The STAS/SEC14 domain-containing protein from Gammaproteobacteria posed an awkward chemical problem: the site offered loops and strands rich in backbone polar groups, amides and charges, with only scattered hydrophobic side chains. A nanobody had to replace the water around those groups with equally good partners. The structures and effects described here came from a computational model and, though plausible, were never measured.

Target: MTTTKDRRHGSYKIEVNNQTITVRFYGSWSKETSEKMCKAFMQEVTAISNKPWACIIDLTEWELGVPEAWAPIAETNRWCAKNNQVFEAVVCTMSIQKFILKALQQELPNTESEFFASESQAINWLAEKGFILS

Starting nanobody: QVQLQESGGGLVQAGGSLRLSCAASGITLSGKIAAWYRQTPGKQRERIAIILRSGNTFYVDSVKGRFTISRDDAKNTMYLQMNSLIPEDTAVYYCNLFFKEDGENHKFWGRGTQVTVSS

Predicted complex (target, then binder):
Amino acid sequence: MTTTKDRRHGSYKIEVNNQTITVRFYGSWSKETSEKMCKAFMQEVTAISNKPWACIIDLTEWELGVPEAWAPIAETNRWCAKNNQVFEAVVCTMSIQKFILKALQQELPNTESEFFASESQAINWLAEKGFILS
Amino acid sequence: QVQLQESGGGLVQAGGSLRLSCAASGITLSGKIAAWYRQTPGKQRERIAIILRSGNTFYVDSVKGRFTISRDDAKNTMYLQMNSLIPEDTAVYYCNLFFKEDGENHKFWGRGTQVTVSS
Repeated sequence: MTTTKDRRHGSYKIEVNNQTITVRFYGSWSKETSEKMCKAFMQEVTAISNKPWACIIDLTEWELGVPEAWAPIAETNRWCAKNNQVFEAVVCTMSIQKFILKALQQELPNTESEFFASESQAINWLAEKGFILS
Repeated sequence: QVQLQESGGGLVQAGGSLRLSCAASGITLSGKIAAWYRQTPGKQRERIAIILRSGNTFYVDSVKGRFTISRDDAKNTMYLQMNSLIPEDTAVYYCNLFFKEDGENHKFWGRGTQVTVSS
């Protein structure tokens, strides 16, 4: 039985902790879900963007999305590149998730991006860079 | 072949100053992110200063107001001016250069230079 997953609209959760913003992706994303996430992300990150900041992207429950969902993220990444994002830690479990994120990371020439199997690895990596959660 | 060469480390009394240099060869600094890291024995390497492509600079609190990162793109060299040194600044200092090309991280490290601050 796949209908509940096949009809999921996708969702996200955004949390800010010190100079780190965490975005969690859920389900299969439409363009509309991507646009809503990007708008919410911009509302949250603006408060920390005048200093160097880091992002954790949790893809562990993400079921990809339509190609049209990538353009809003790419545009948001262009803004991030000009607005002090220095690190991006991506938590993913599938090579196709990594492939999509690497393509989007072309818009982040100022941001060091790395991939991790777990959120704890991502958190430890950022702590080494001076980005500590409380 | 990309190489980063630190110089200017050494022994200095507390309250003194040092200027570290990092000369780049095989790559240009222009358009890239430059940083200084330091490491004390038994601890993780810590980024203490960064200069972004825009020229904006940022520092960790423990060095802010005392250290200044800069770069001279014409000389292809980055610097760390360290003033009001304290024994806690004793560490190996590394310069770092970072950029992305085709979505891939490219990081280069110097070999490190020892700074020792005596009380």

Numbering is sequential along each chain and follows no antibody scheme. Every substitution was made in the binder, on the best design so far, called the incumbent.

## Candidate 1: positions 53, 99, 100 and 103

This candidate combined R to S at position 53, F to Y at 99, K to W at 100 and G to S at 103. Binder R53 had rested against target N110, and K100 had hydrogen-bonded to target S113 and the backbone of L108 and T111; the other two only grazed the target. Predicted binding weakened greatly. The model could not place the binder reliably, and no single substitution could be blamed.

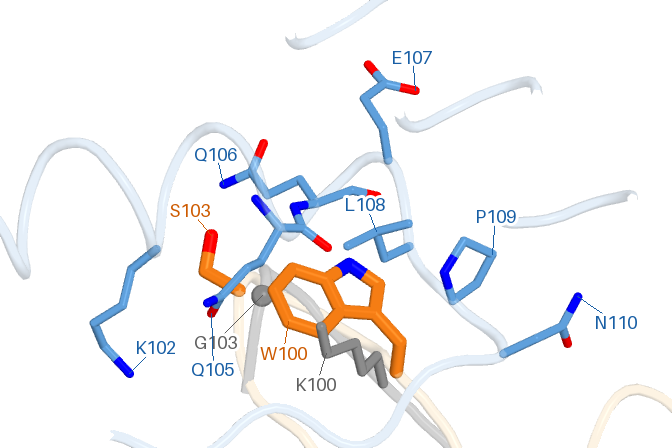
K to W at 100 and G to S at 103, overlaid on the earlier pose near target Q105, L108 and P109, with old side chains gray, new ones orange and target residues blue. Each close-up shows one of several predicted models, with close polar atoms joined by dashes; a bond that most other predictions lack is treated as absent in the text.

## Candidate 2: position 98

Next came F to S at position 98, in CDR3, where the ring had lain against target T111 and E112. Relative to the incumbent, predicted affinity was sharply lowered. No dependable pose emerged, suggesting that serine was too small to replace the ring's supporting surface.

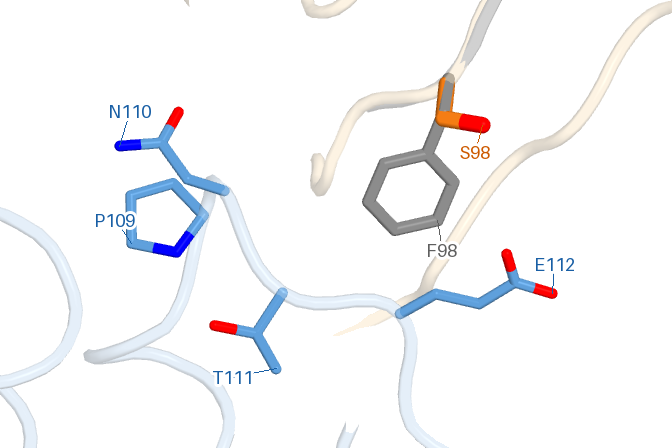
F to S at 98, overlaid on the earlier pose beside target T111 and E112.

## Candidate 3: position 33

The substitution I to R at position 33, in CDR1, replaced a side chain that had leaned on target N110. The computed change in binding was an increase, and this became the incumbent. Arginine kept that contact, hydrogen-bonded to the backbone of target V86 and N110, and formed a salt bridge with E112. Its long, positive donor group probably suited these carbonyl and carboxylate oxygens.

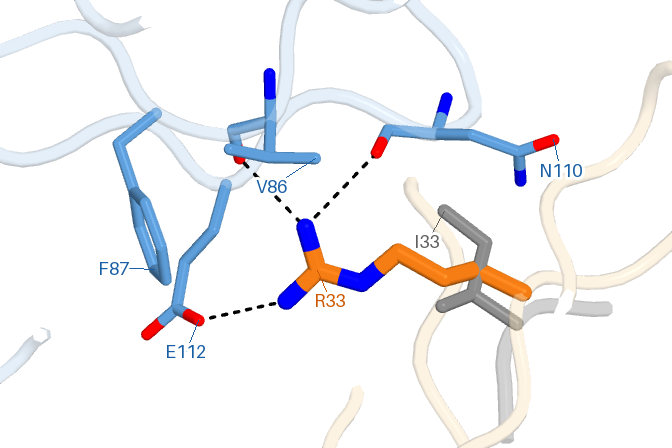
I to R at 33, with target V86, N110 and E112.

## Candidate 4: position 53

With R to N at position 53, CDR2 gave up an arginine lying against target P109 and N110. Modelled binding strengthened, and the substitution was carried forward. Binder N53 stayed against target N110 and hydrogen-bonded to it through its own backbone, while framework R47 reached the backbone of target K129. A shorter, uncharged side chain may have let the loop settle better.

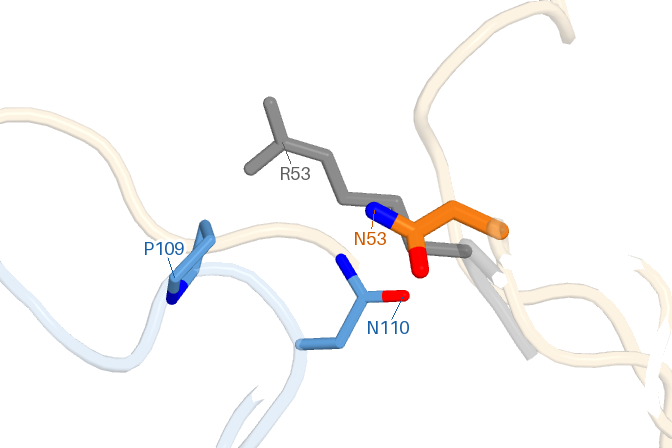
R to N at 53, with target P109 and N110.

## Candidate 5: position 100

Here the change was K to T at position 100. The lysine had run along target Q105, L108 and P109, hydrogen-bonding to S113 and the backbone of L108, P109 and T111. Predicted affinity fell far below the incumbent's. Threonine retained only the bond to target L108, probably lacking the reach and charged tip to engage the rest.

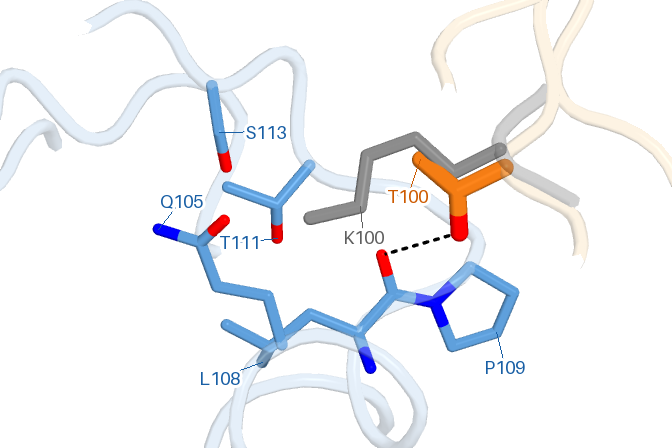
K to T at 100, with target L108, P109, T111 and S113.

## Candidate 6: positions 32, 99, 100 and 105

This set comprised K to S at position 32, F to M at 99, K to R at 100 and N to Y at 105. The first two had merely brushed the target, whereas binder K100 held its hydrogen-bond network and N105 bonded to target S113 and E114. The computed effect was a large loss of binding. No reliable pose remained; keeping a positive charge at 100 was insufficient in this company.

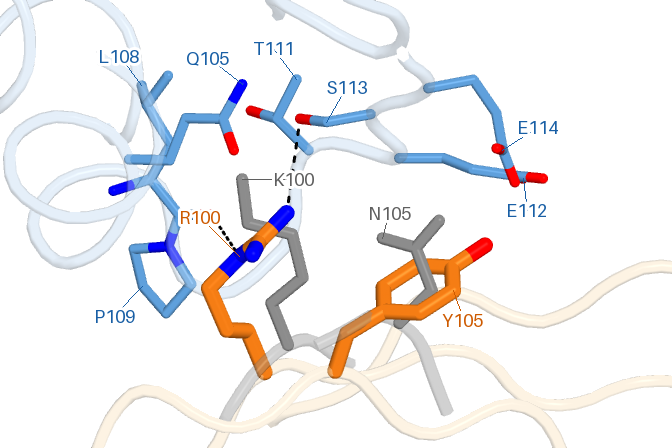
K to R at 100 and N to Y at 105, near target L108, T111, S113 and E114.

## Candidate 7: position 53

The substitution N to L at position 53 removed an amide that sat against target N110. Predicted binding stayed about the same, and the incumbent was kept. Leucine still touched N110 but lost the hydrogen bond. That suggested the earlier gain owed more to removing arginine than to anything special about asparagine.

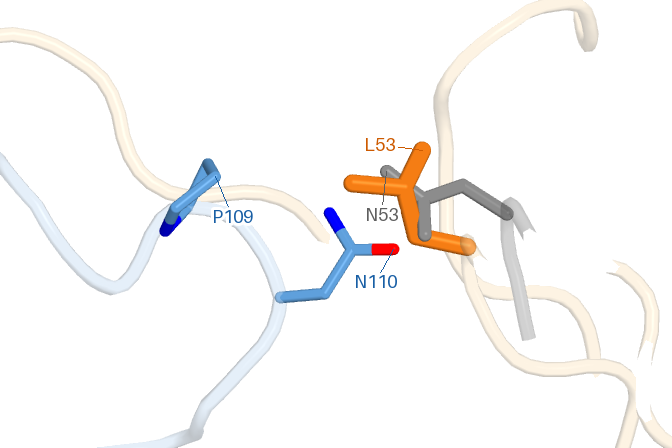
N to L at 53, with target P109 and N110.

## Candidate 8: positions 33, 53, 58 and 105

This candidate joined R to E at position 33, N to Q at 53, F to Y at 58 and N to Q at 105. The old residues had engaged, respectively, target V86, N110 and E112; N110; K51, P52 and N84; and S113 and E114. Modelled affinity was lowered. Binder E33 now sat near the like-charged target E112, and Y58 kept only P52, while both glutamines still made hydrogen bonds. Repulsion was a plausible cause, though it was not isolated.

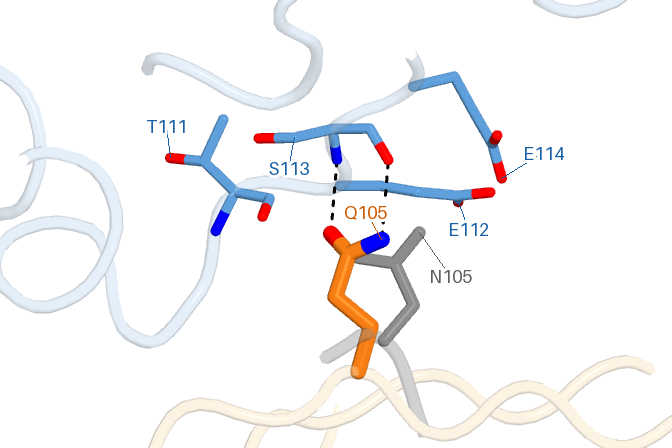
N to Q at 105, with target E112, S113 and E114.

## Candidate 9: positions 31, 33, 52 and 58

The substitutions were G to L at position 31, R to L at 33, L to M at 52 and F to L at 58. Binder G31 had skimmed target N110, R33 had bridged to E112, and L52 and F58 had met at N84. The predicted change in binding was a steep decrease. The model found no trustworthy pose. Leucine could not reproduce arginine's polar bonds, but the other changes may also have mattered.

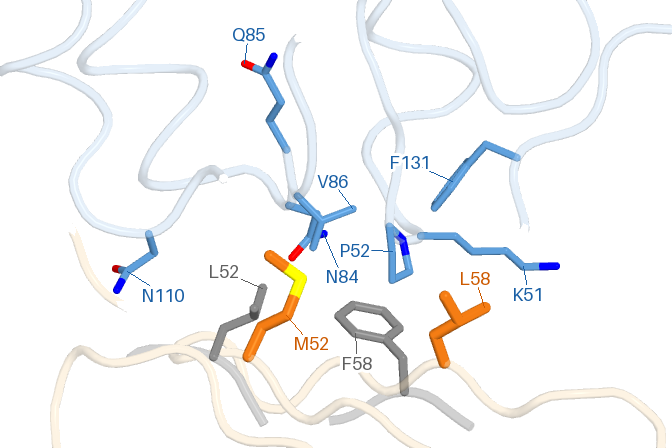
F to L at 58 and L to M at 52, near target K51, P52 and N84.

## Candidate 10: position 58

Alone, F to M at position 58 replaced the CDR2 ring covering target K51, P52 and N84. Computed binding weakened. Methionine touched target P52 and F131 instead, binder N53 lost target N110, and binder R47 came near the like-charged target K129. A flexible chain apparently held this edge less well than a flat ring.

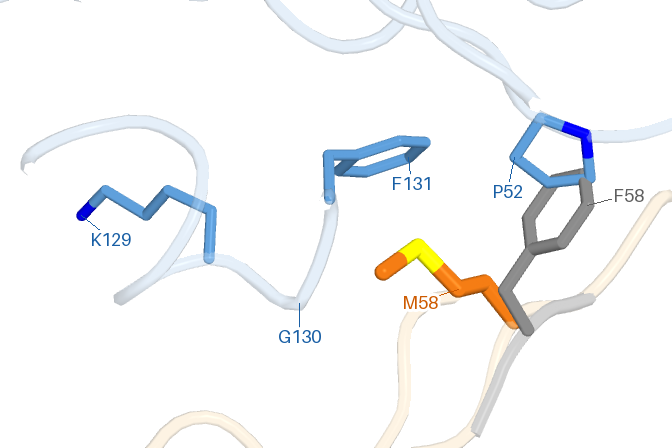
F to M at 58, with the old binder overlaid on the new pose near target P52 and F131.

## Candidate 11: position 98

With F to H at position 98, a polar ring replaced the one lying across target N110, T111 and E112. Predicted affinity dropped below the incumbent's. Histidine touched the same residues, so the local contacts did not explain the loss. Taken with the more damaging serine, it suggested a preference for a large, nonpolar ring.

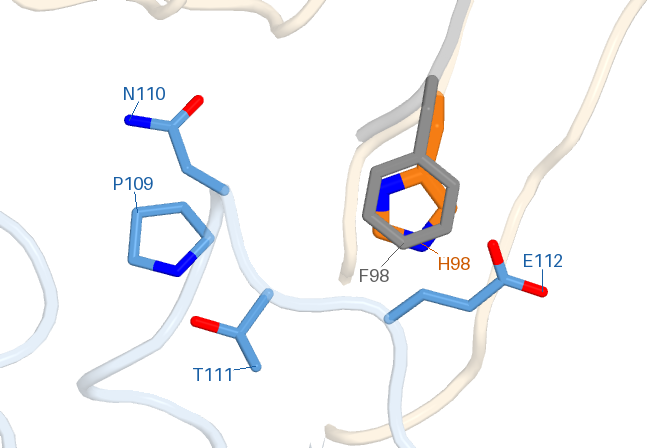
F to H at 98, with target N110, T111 and E112.

## Candidate 12: positions 31, 57, 102 and 105

This candidate carried G to N at position 31, T to A at 57, D to G at 102 and N to Q at 105. Only binder N105 had held firm contacts, with target E114 and the backbone of S113. The computed change in binding was a large increase, and all four substitutions entered the incumbent.

Binder Q105 bonded to and lay against target S113, K107 gained a salt bridge with target E114, and L52 reached target N110. The other three new residues made no lasting contact, though they may have altered loop shape or charge. Glutamine could not take sole credit, and it had also appeared in the weaker candidate 8.

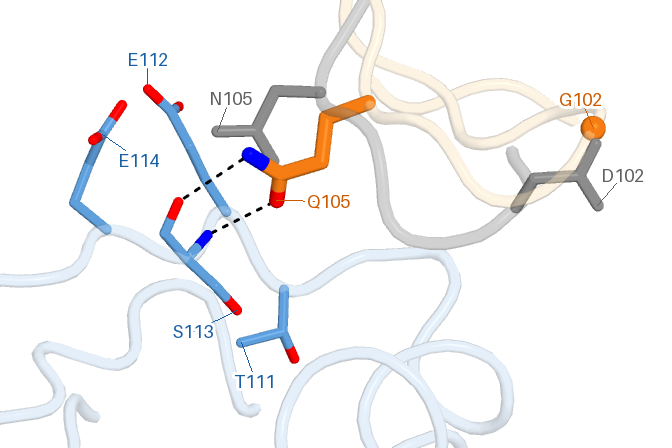
N to Q at 105 and D to G at 102, near target E112, S113 and E114.

## Candidate 13: positions 53, 100, 105 and 107

The changes were N to S at position 53, K to R at 100, Q to N at 105 and K to Y at 107. The old residues had bonded, respectively, to target N110; the backbone of Q105, L108 and T111; S113; and E112 and E114. Modelled binding weakened greatly. Binder S53 and N105 still hydrogen-bonded, but R100 lost the bonds to target L108 and T111, and Y107 traded its salt bridges for a hydrogen bond to target E112. Replacing either lysine could have been responsible.

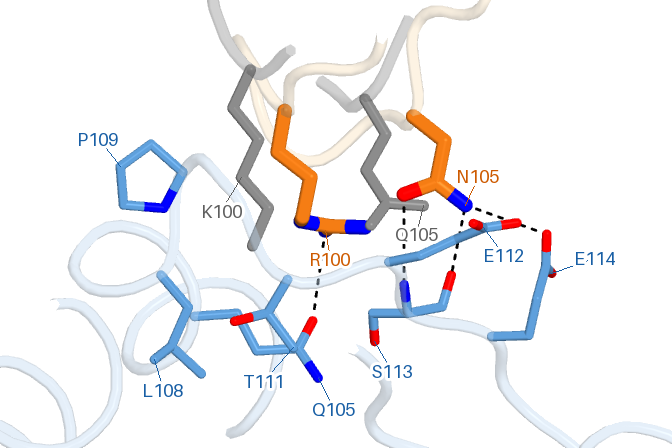
K to R at 100 and Q to N at 105, with target L108, P109, T111 and S113.

## Candidate 14: positions 31, 54, 56 and 58

This set was N to G at position 31, S to D at 54, N to S at 56 and F to Y at 58. Only binder F58 had steadily touched the target, at K51, P52 and N84. Predicted affinity was lowered. Both binder Y58 and L52 lost target N84, as in candidate 8. The added hydroxyl may have displaced CDR2, although tyrosine was never tested alone.

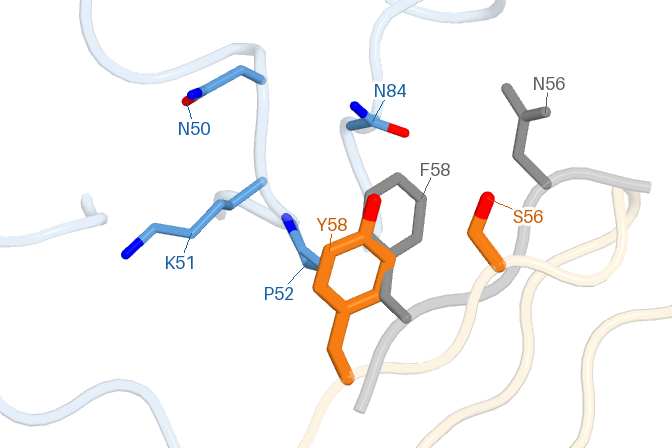
F to Y at 58 and N to S at 56, near target K51, P52 and N84.

## Candidate 15: position 100

The substitution K to S at position 100 removed the amine bonded to the backbone of target Q105, L108 and T111. The computed result was a large decrease in binding. Serine only rested against target P109, and binder L52 lost its contacts. Like threonine, it was probably too short to reach the lysine's set of carbonyls.

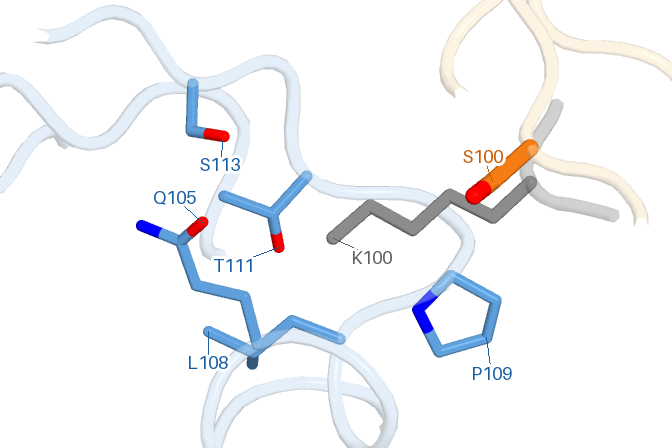
K to S at 100, with target Q105, L108, P109 and T111.

## What the target asked of a binder

Candidate 12 was the best overall, with a confidently modelled interface and far stronger predicted binding than the start. It carried the substitutions from candidates 3 and 4 along with its own.

Final nanobody: QVQLQESGGGLVQAGGSLRLSCAASGITLSNKRAAWYRQTPGKQRERIAIILNSGNAFYVDSVKGRFTISRDDAKNTMYLQMNSLIPEDTAVYYCNLFFKEGGEQHKFWGRGTQVTVSS

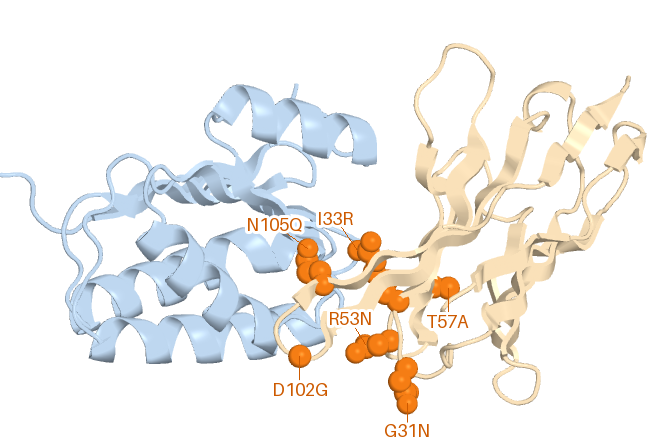
The whole final complex, with the target pale blue, the binder pale orange and side chains that differ from the start as orange spheres.

The predictions favored long, positive hydrogen-bond donors facing the target's carbonyls and acids. Binder K100 served the backbone of target Q105, L108 and T111, and binder R33 served target V86, N110 and E112. Binder K107 paired with target E112 and E114, and binder Q105 met target S113, though neither was tested alone.

They also favored phenylalanine at binder position 98, over target N110 to E112, and at 58, over target K51, P52 and N84. Position 53 accepted a medium-sized neutral residue, polar or not. The choices to avoid were short side chains at 100, smaller or more polar ones at 98, methionine at 58 and arginine at 53. Combined substitutions also cast doubt on an acid at 33, tyrosine at 58 and arginine as a stand-in for lysine at 100.